# Side-chain requirements for a minibinder against pyroglutamyl-peptidase 1-like

A protein surface built from helices, strands and loops poses a mixed chemical problem. A binder must cover nonpolar groups without crowding them, and must compensate any polar group that it removes from water, all from a backbone that can adjust only so far. Here the surface belongs to pyroglutamyl-peptidase 1-like from Ditrysia, and its partner is a helical minibinder of 88 residues.

Target sequence: MSSHLDDLFKPLVLITGFGPFINHPVNASWEAVKIMNKDEIEKKHNVDLVQIEIPVTYENVDEFVPAIWKTHTPKLMIHVGVSSRGKCLEIESQAHRKGYTRPDYFDKCPANNTCTSEGAIRIQTKLDVERISNAFNGDNPPETKIRTEVSKDAARYLCEYIYYTSLSIDSTRTLFVHVPAMDIYTPQETARALERILDLCMEQINELDADLVNKMKEARLEEQK

Starting binder sequence: GLSGLERRRLEIQRLKRVIIRKIRAALEEVAELGGTLSDAVAVRIMSFMVAVVFDRDEFEELVAMVKALNGTFDENPRLQELVEEWYQ

Here is the predicted structure of the unmutated complex.
């Protein structure tokens, strides 16, 4: 098989950060995402990594996110956004469909303050967020300031909106991470933390995929009996 | 200055161009090595093309490349369905 065919069929990992918004010309989420070590991640996991800056608008999320899922079916989708009052990394466990009353960059809200994606009132990621947070914090000595917490409320704005949109498409491969402002963690510190969170997500996804392969083998063997 | 919507549409186009470039490189390499595409691989490549190629001349060029590398292309109903799907 050609090496270019192998490259074409290589799994895709997507990670997004948000771009600037009114009176905020620099967004901590994109600043961290754009400096993640792409080559090292790709080599370690045998994937293509694509880092994407998302505009802070509901319309762009509605158009962009479903198009990406349709085009690729990513192995992993991580959305990253800034929490201006946050003091550590927050691993979001869930997203809500309704309650989007805060206007975006163009002063727009979604119709009826509701995500356009169909689905339940609330969707939880199937990734084990407690396991991710515990492993991350266990790696770091107690004296370090870099830590994670699990969050249940992503604050009903573009961050939660994009999270719900991706969860509604594939909750087994979707995570959202809120990062604090750059005066809490530098972009470099945040990027290194996001790399570790990506590694932990990949561990779970590889377990999921291996388990599915084993179940298909068991089903095939049972048919042959 | 591009608007937020225009910038996002350009990003989607950029991602599609990356995939198209990979498709072309793969087809060219198989041809250079004197290889062929199995029916399963041809279907996977055609599925990518239907999703990402929007220029008609480029689609037809890439289809011709796939046909040259898969000897049962014209007899494969799934490949014909994918071609028809793109034109819709």
């Amino acid at each position: 098989m050609s090496s270019h065919l192998d490259d074409l069929f290589k799994p895709l990992v997507l990670i997004t950060g948000f771009g600037p918004f009114i009176n905020h010309p620099v967004n901590a989420s994109w600043e961290a995402v754009k400096i993640m070590n792409k080559d090292e991640i790709e080599k370690k996991h045998n994937v293509d990594l694509v880092q994407i800056e998302i505009p802070v608008t509901y319309e762009n999320v509605d158009e962009f996110v479903p198009a990406i899922w349709k085009t690729h079916t990513p192995k992993l989708m991580i959305h990253v956004g800034v929490s201006s009052r946050g003091k550590c990394l927050e691993i979001e466990s869930q997203a809500h469909r309704k309650g989007y009353t805060r206007p975006d960059y163009f002063d727009k809200c979604p119709a009826n303050n509701t995500c356009t994606s169909e689905g339940a009132i609330r969707i939880q990621t199937k990734l084990d967020v407690e396991r991710i947070s515990n492993a991350f914090n266990g790696d770091n000595p107690p004296e370090t300031k870099i830590r994670t917490e699990v969050s249940k409320d992503a604050a009903r704005y573009l961050c939660e909106y994009i999270y719900y949109t991706s969860l509604s498409i594939d909750s087994t491969r979707t995570l959202f991470v809120h990062v604090p402002a750059m005066d809490i963690y530098t972009p470099q510190e945040t990027a290194r933390a996001l790399e570790r969170i990506l590694d932990l997500c990949m561990e779970q996804i590889n377990e999921l995929d291996a388990d599915l392969v084993n179940k298909m083998k068991e089903a095939r063997l049972e048919e042959q009996k | 200055g591009l608007s937020g919507l225009e910038r996002r549409r350009l990003e989607i186009q950029r991602l599609k161009r990356v995939i198209i470039r990979k498709i072309r490189a793969a087809l060219e390499e198989v041809a250079e090595l004197g290889g062929t595409l199995s029916d399963a691989v041809a279907v996977r490549i055609m599925s990518f093309m239907v999703a990402v190629v929007f220029d008609r001349d480029e689609f037809e060029e890439l289809v011709a490349m796939v046909k040259a590398l898969n000897g049962t292309f014209d007899e494969n109903p799934r490949l014909q369905e994918l071609v028809e799907e793109w034109y819709q």

All structures and binding changes described here are computed by a model, and none is measured. Each mutant is made from, and compared with, the best design so far, called the incumbent.

## The middle of the binder's first helix

Ile12→Trp is evaluated for its effect on binding, and the prediction is neutral. Neither the starting design nor this mutant can be placed reliably on the target, so there are no contacts to show how the large indole compares with the branched aliphatic chain. Ile12 stays.

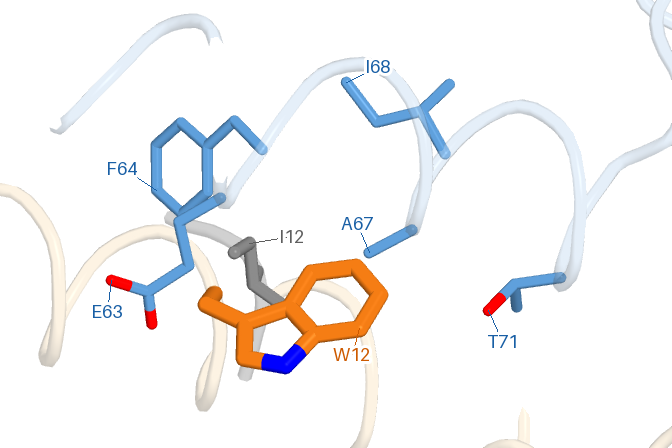
Ile12→Trp with the old side chain in gray, the new one in orange and target residues, including Phe64, Ala67 and Ile68, in blue. The close-ups each come from a single predicted structure, whose polar contacts are dashed; the discussion ignores those that don't recur across predictions.

Versus the incumbent, Lys22→Phe is predicted to bind worse. The swap replaces a flexible, positively charged side chain with a rigid nonpolar ring. The binding geometry is uncertain before and after, which leaves the loss of charge and the change of shape both open as causes.

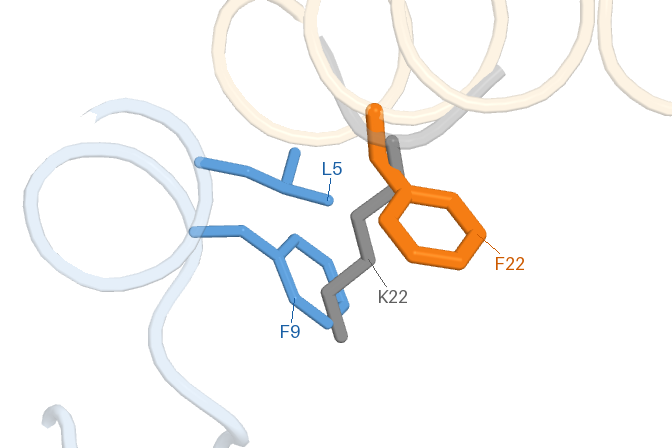
Lys22→Phe near target Leu5 and Phe9, with the old binder superimposed on the new pose.

The Lys22→Tyr mutant shows reduced predicted binding. Tyrosine adds a hydroxyl to the ring, allowing hydrogen bonds but restoring no charge. No dependable pose emerges to explain the result, although both aromatic replacements now rank below lysine.

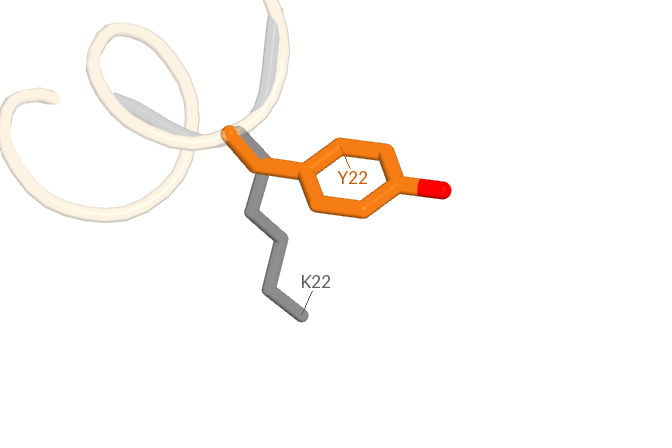
Lys22→Tyr with the old binder superimposed on the new pose and no target residue near enough to draw.

With Lys22→Arg, the modelled hold on the target loosens. Arginine keeps the positive charge, so charge alone seems insufficient to account for the preference for lysine. The complex again remains poorly defined, and the starting design is still the incumbent.

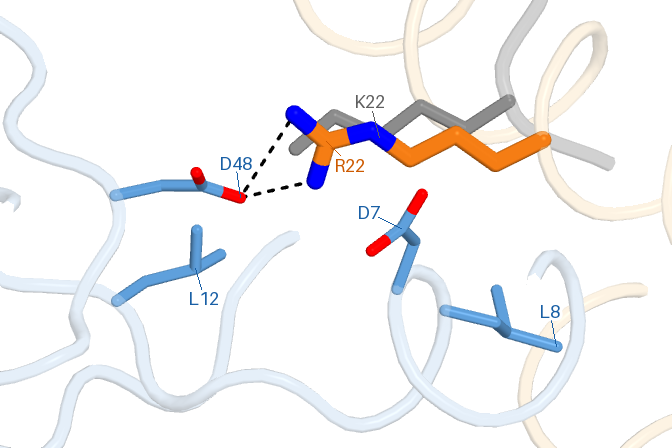
Lys22→Arg with target Asp7, Leu8, Leu12 and Asp48.

## The second helix and the start of the first

For Val41→Thr, the computed effect on binding is neutral. Unlike the starting design, this mutant has an interpretable pose, in which Thr41 of the second helix rests against target Leu5 and Phe9. Threonine has nearly the shape of valine, with a hydroxyl in place of a methyl, which may be why the two rank alike. Val41 is retained.

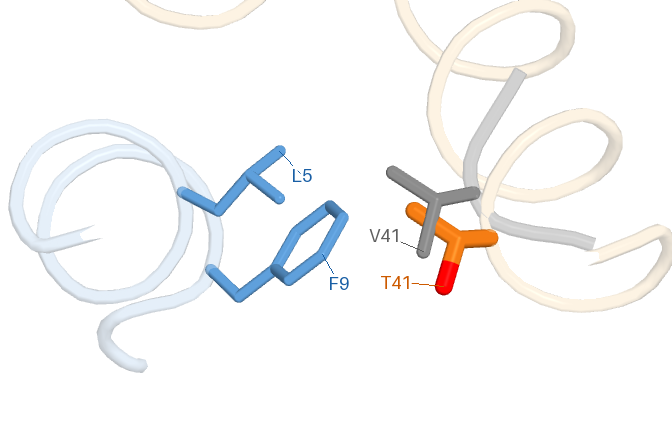
Val41→Thr with target Leu5 and Phe9.

Compared with the incumbent, Arg8→Gln is predicted to bind far better. Where the arginine design has no settled placement, Gln8, early in the first helix, lies against target Pro55, Asn60 and Phe64. These neighbors are uncharged and partly nonpolar. A long cationic side chain would plausibly be costly to fit and desolvate among them, whereas a shorter neutral amide is easier to accommodate. The mutant becomes the incumbent.

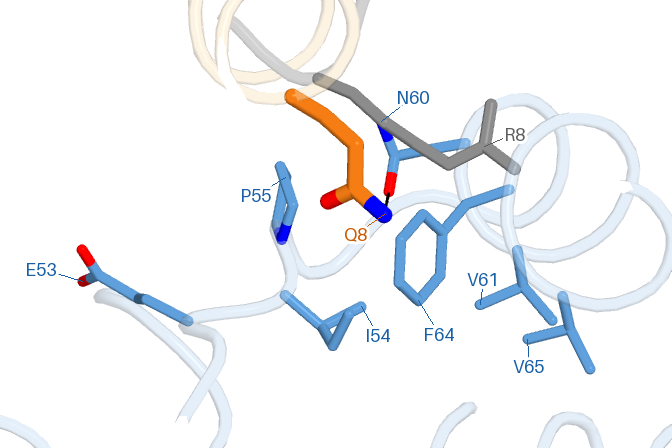
Arg8→Gln among target residues including Ile54, Pro55, Asn60 and Phe64.

The Gln8→Leu mutant shows improved binding in the model. Binder Leu8 keeps the contacts with target Asn60 and Phe64 and exchanges Pro55 for Ile54. The progression from arginine through glutamine to leucine suggests that this patch rewards nonpolar surface, since leucine can be buried without leaving hydrogen-bonding groups unsatisfied. The leucine is carried forward.

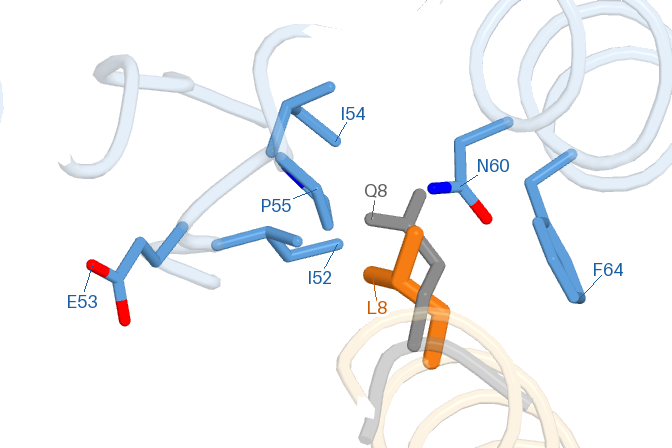
Gln8→Leu with target Ile52, Ile54, Asn60, Phe64 and their neighbors.

## Against the target's N-terminal helix

With Arg44→Val, the binder's predicted hold loosens greatly. In the incumbent, Arg44 of the second helix lies against target Phe9; after the swap, the binder can no longer be positioned with confidence. Arginine can meet an aromatic ring with its methylenes or its flat guanidinium group. Valine probably lacks the reach, and it is also less suited to a helix. Arg44 stays.

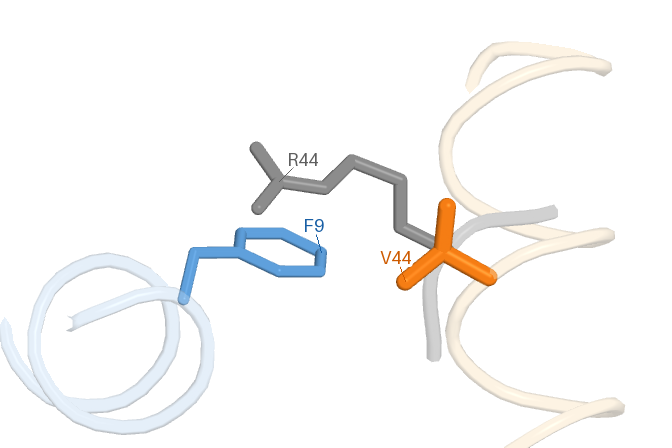
Arg44→Val beside target Phe9.

Ala26→Leu is assessed for its effect on binding, and the prediction is strongly unfavorable. Ala26, in the first helix, sits against target His4 and Leu5, whereas the leucine mutant has no reliable pose. Where a methyl group already reaches the target, a larger side chain is likely to push the helices apart, however hydrophobic it is. The alanine is kept.

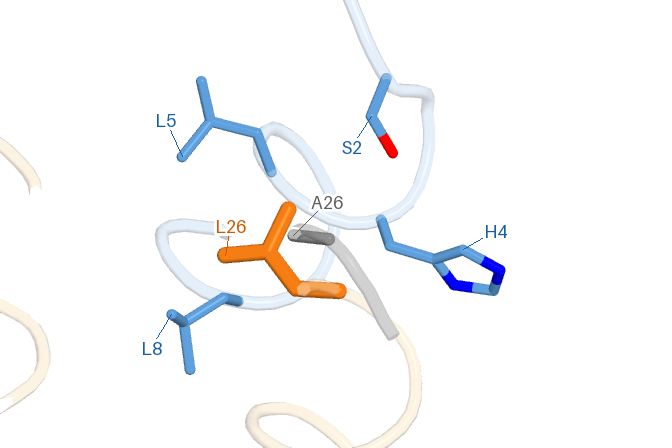
Ala26→Leu with target Ser2, His4, Leu5 and Leu8.

## The first helix along the target's Val50 to His72 surface

Versus the incumbent, Leu15→Val is expected to bind worse. Binder Leu15 touches target Val50 and His72, while the shorter valine reaches only His72. The lost contact may contribute, as may valine's branching at the β-carbon, which puts bulk close to the helical backbone. The swap is set aside.

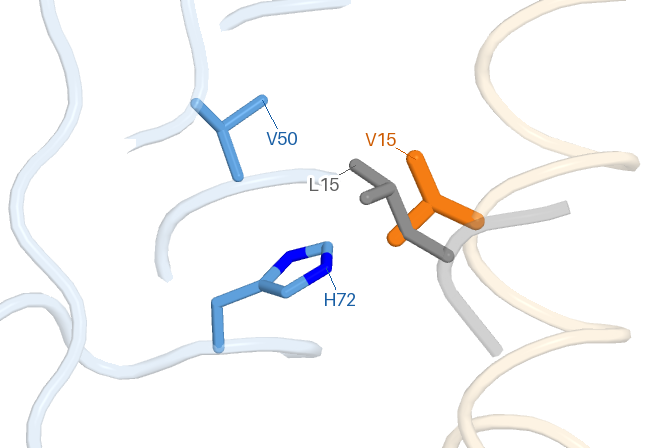
Leu15→Val with target Val50 and His72.

The Leu5→Pro mutant shows stronger computed binding. Binder Leu5 contacts target Asn60 and Phe64; proline preserves these and adds target Pro55. Proline usually disrupts helices, but it is well tolerated in the first turn, where no backbone NH is needed for a helical hydrogen bond. Its compact ring may both steady the start of the helix and fit the target loop more closely. This mutant is the new incumbent.

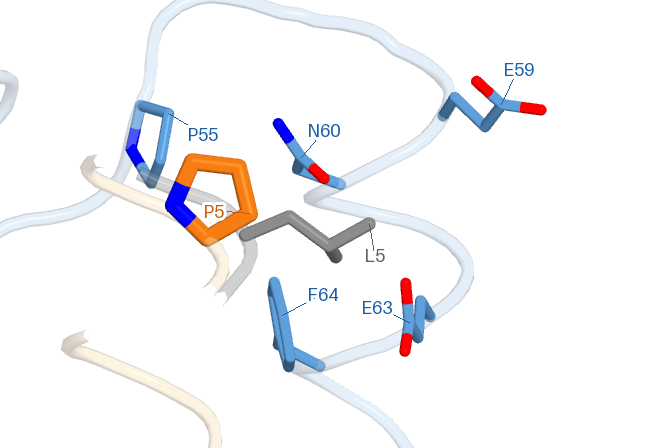
Leu5→Pro with target Pro55, Glu59, Asn60, Glu63 and Phe64.

With Leu15→Ala, the modelled hold tightens. The position itself gives up leucine's packing against target Val50 and His72, as alanine only grazes Thr71 and His72. New contacts appear elsewhere, however: binder Leu8 meets target Ile52, binder Ile19 meets target Thr71, and binder Ala51 meets target Lys70.

One reading is that removing bulk lets both binder helices settle against the target. Valine would then be an awkward intermediate, too short to keep leucine's contacts yet too broad to permit the adjustment, and it is a poorer helix former than either. Ala15 is carried forward.

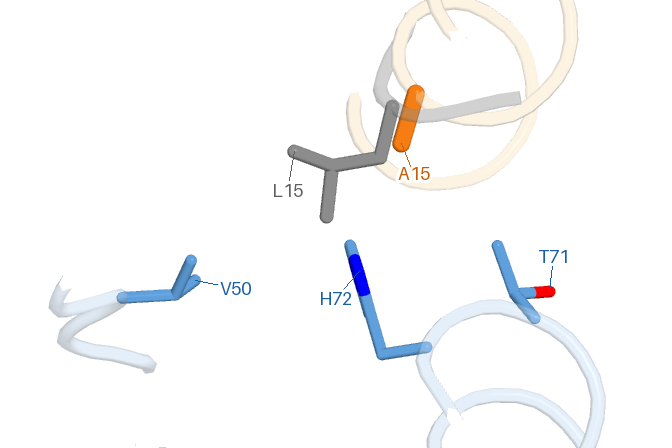
Leu15→Ala with target Val50, Thr71 and His72.

## Polar groups near the target's N terminus

Lys22→Arg is evaluated again, now in the current incumbent, and the predicted effect is unfavorable. Lys22 lies along target Asp7 and Leu8 and forms a salt bridge with Asp7. Arginine loses that bridge and makes only glancing contact with target Asp7, Leu8 and Asp48. The site appears to need a charge delivered at lysine's length and geometry, an inference that also fits the earlier phenylalanine, tyrosine and arginine mutants. Lys22 remains.

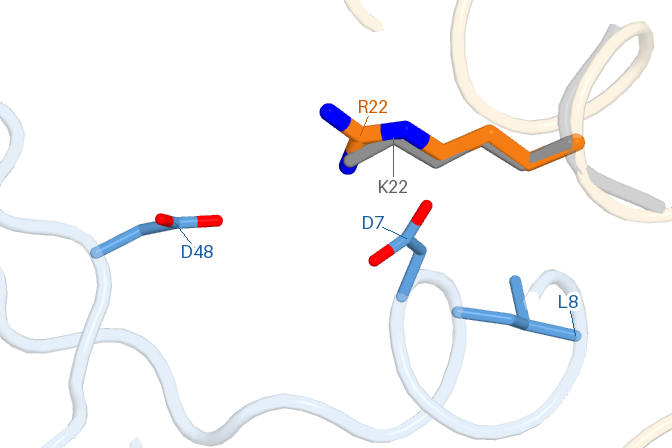
Lys22→Arg with target Asp7, Leu8 and Asp48.

Relative to the incumbent, Glu29→Asn is predicted to bind worse. Glu29, late in the first helix, hydrogen-bonds to target Ser2 and Ser3 and to the backbone of Ser3 and His4, while resting against Ser2 and His4. Asparagine keeps only a hydrogen bond to Ser2 and packing with His4, and binder Ala25 also loses contact with His4. A carboxylate suits the exposed NH groups at the start of a helix, and the shorter, neutral amide probably cannot cap them as well. Glu29 is retained.

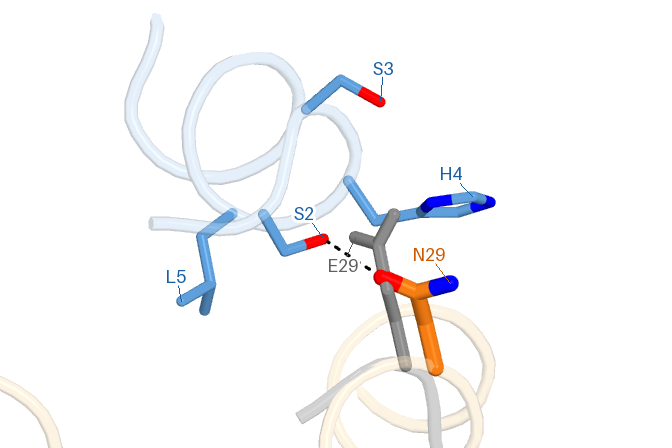
Glu29→Asn with target Ser2, Ser3, His4 and Leu5.

## The second helix and its adjoining loop

The Ile45→Met mutant shows reduced binding in the prediction. Binder Ile45 presses against target Phe9, whereas methionine contacts target Leu8 instead. Both side chains are nonpolar, so the loss may reflect poorer coverage of the aromatic ring or the cost of ordering a more flexible chain. Ile45 stays.

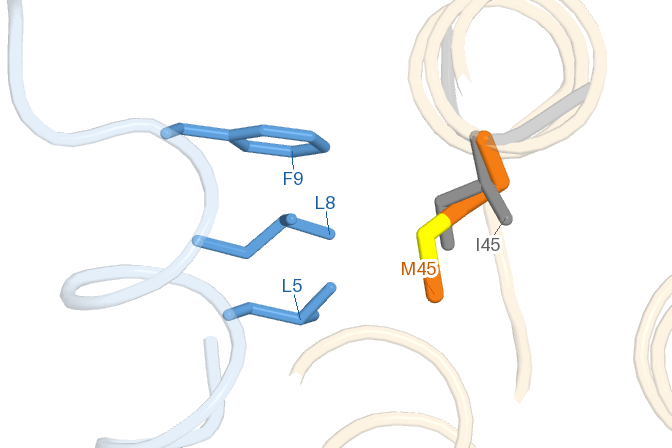
Ile45→Met with target Leu5, Leu8 and Phe9.

With Phe54→Glu, the predicted hold is essentially unchanged. This binder position lies in a loop, and neither residue makes lasting contact with the target, which probably explains why so large a chemical change matters so little. The incumbent keeps Phe54.

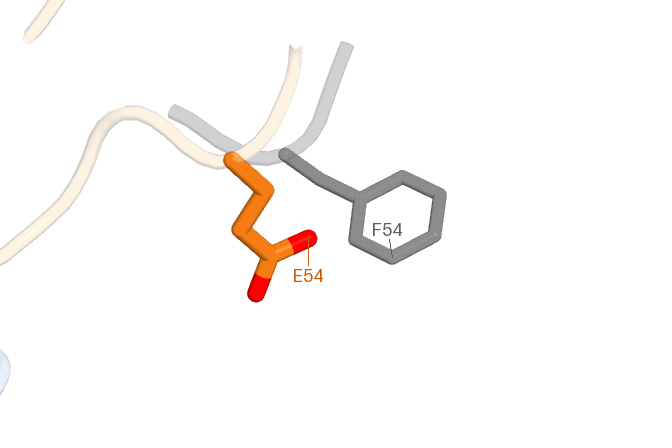
Phe54→Glu, with no target residue close enough to be shown.

## The interface as a whole

The best design overall is Leu5→Pro + Arg8→Leu + Leu15→Ala. It is predicted to bind far better than the starting design, and its interface is modelled with confidence.

Final binder sequence: GLSGPERLRLEIQRAKRVIIRKIRAALEEVAELGGTLSDAVAVRIMSFMVAVVFDRDEFEELVAMVKALNGTFDENPRLQELVEEWYQ

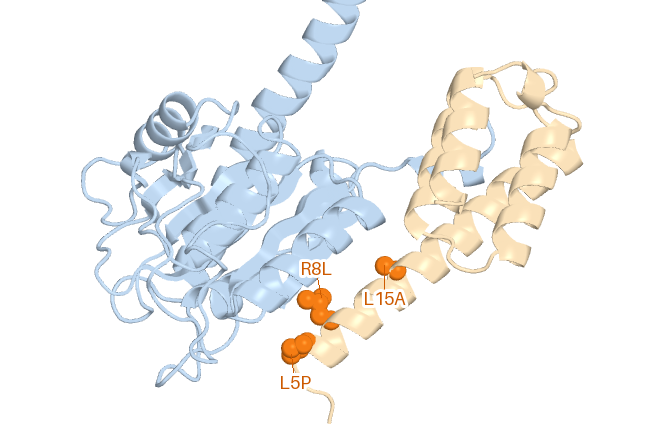
The whole final complex, with the target in pale blue, the binder in pale orange and the side chains that differ from the start as orange spheres.

The predictions favor a binder that covers two nonpolar patches and pairs with the polar groups at their edges. Around target Phe64, they favor proline at binder position 5 and an uncharged, preferably aliphatic residue at position 8. Binder Ile12 and Arg9 also lie against this ring, and Arg9 forms a salt bridge with target Glu63, although no mutant tests its contribution. Nearby, alanine is preferred at position 15, apparently allowing binder Ile19 and Ala51 to reach target Thr71 and Lys70.

The other patch comprises target Leu5, Leu8 and Phe9. Here the predictions favor a small residue at binder position 26, the long side chain of Arg44 and the branched shape of Ile45, with further packing from binder Ile23, Val30, Val41 and Phe48. At its edge, they favor Lys22 opposite target Asp7 and Glu29 at the start of the target's N-terminal helix.

Threonine at binder position 41 and glutamate at 54 are tolerated without predicted gain, as is tryptophan at 12 in the starting design. The choices expected to cost the most are arginine at 8, leucine at 26 and valine at 44. The predictions also advise against valine at 15, an aromatic residue or arginine at 22, asparagine at 29 and methionine at 45. At several of these positions, the length and shape of a side chain appear to matter even when its chemical class is preserved.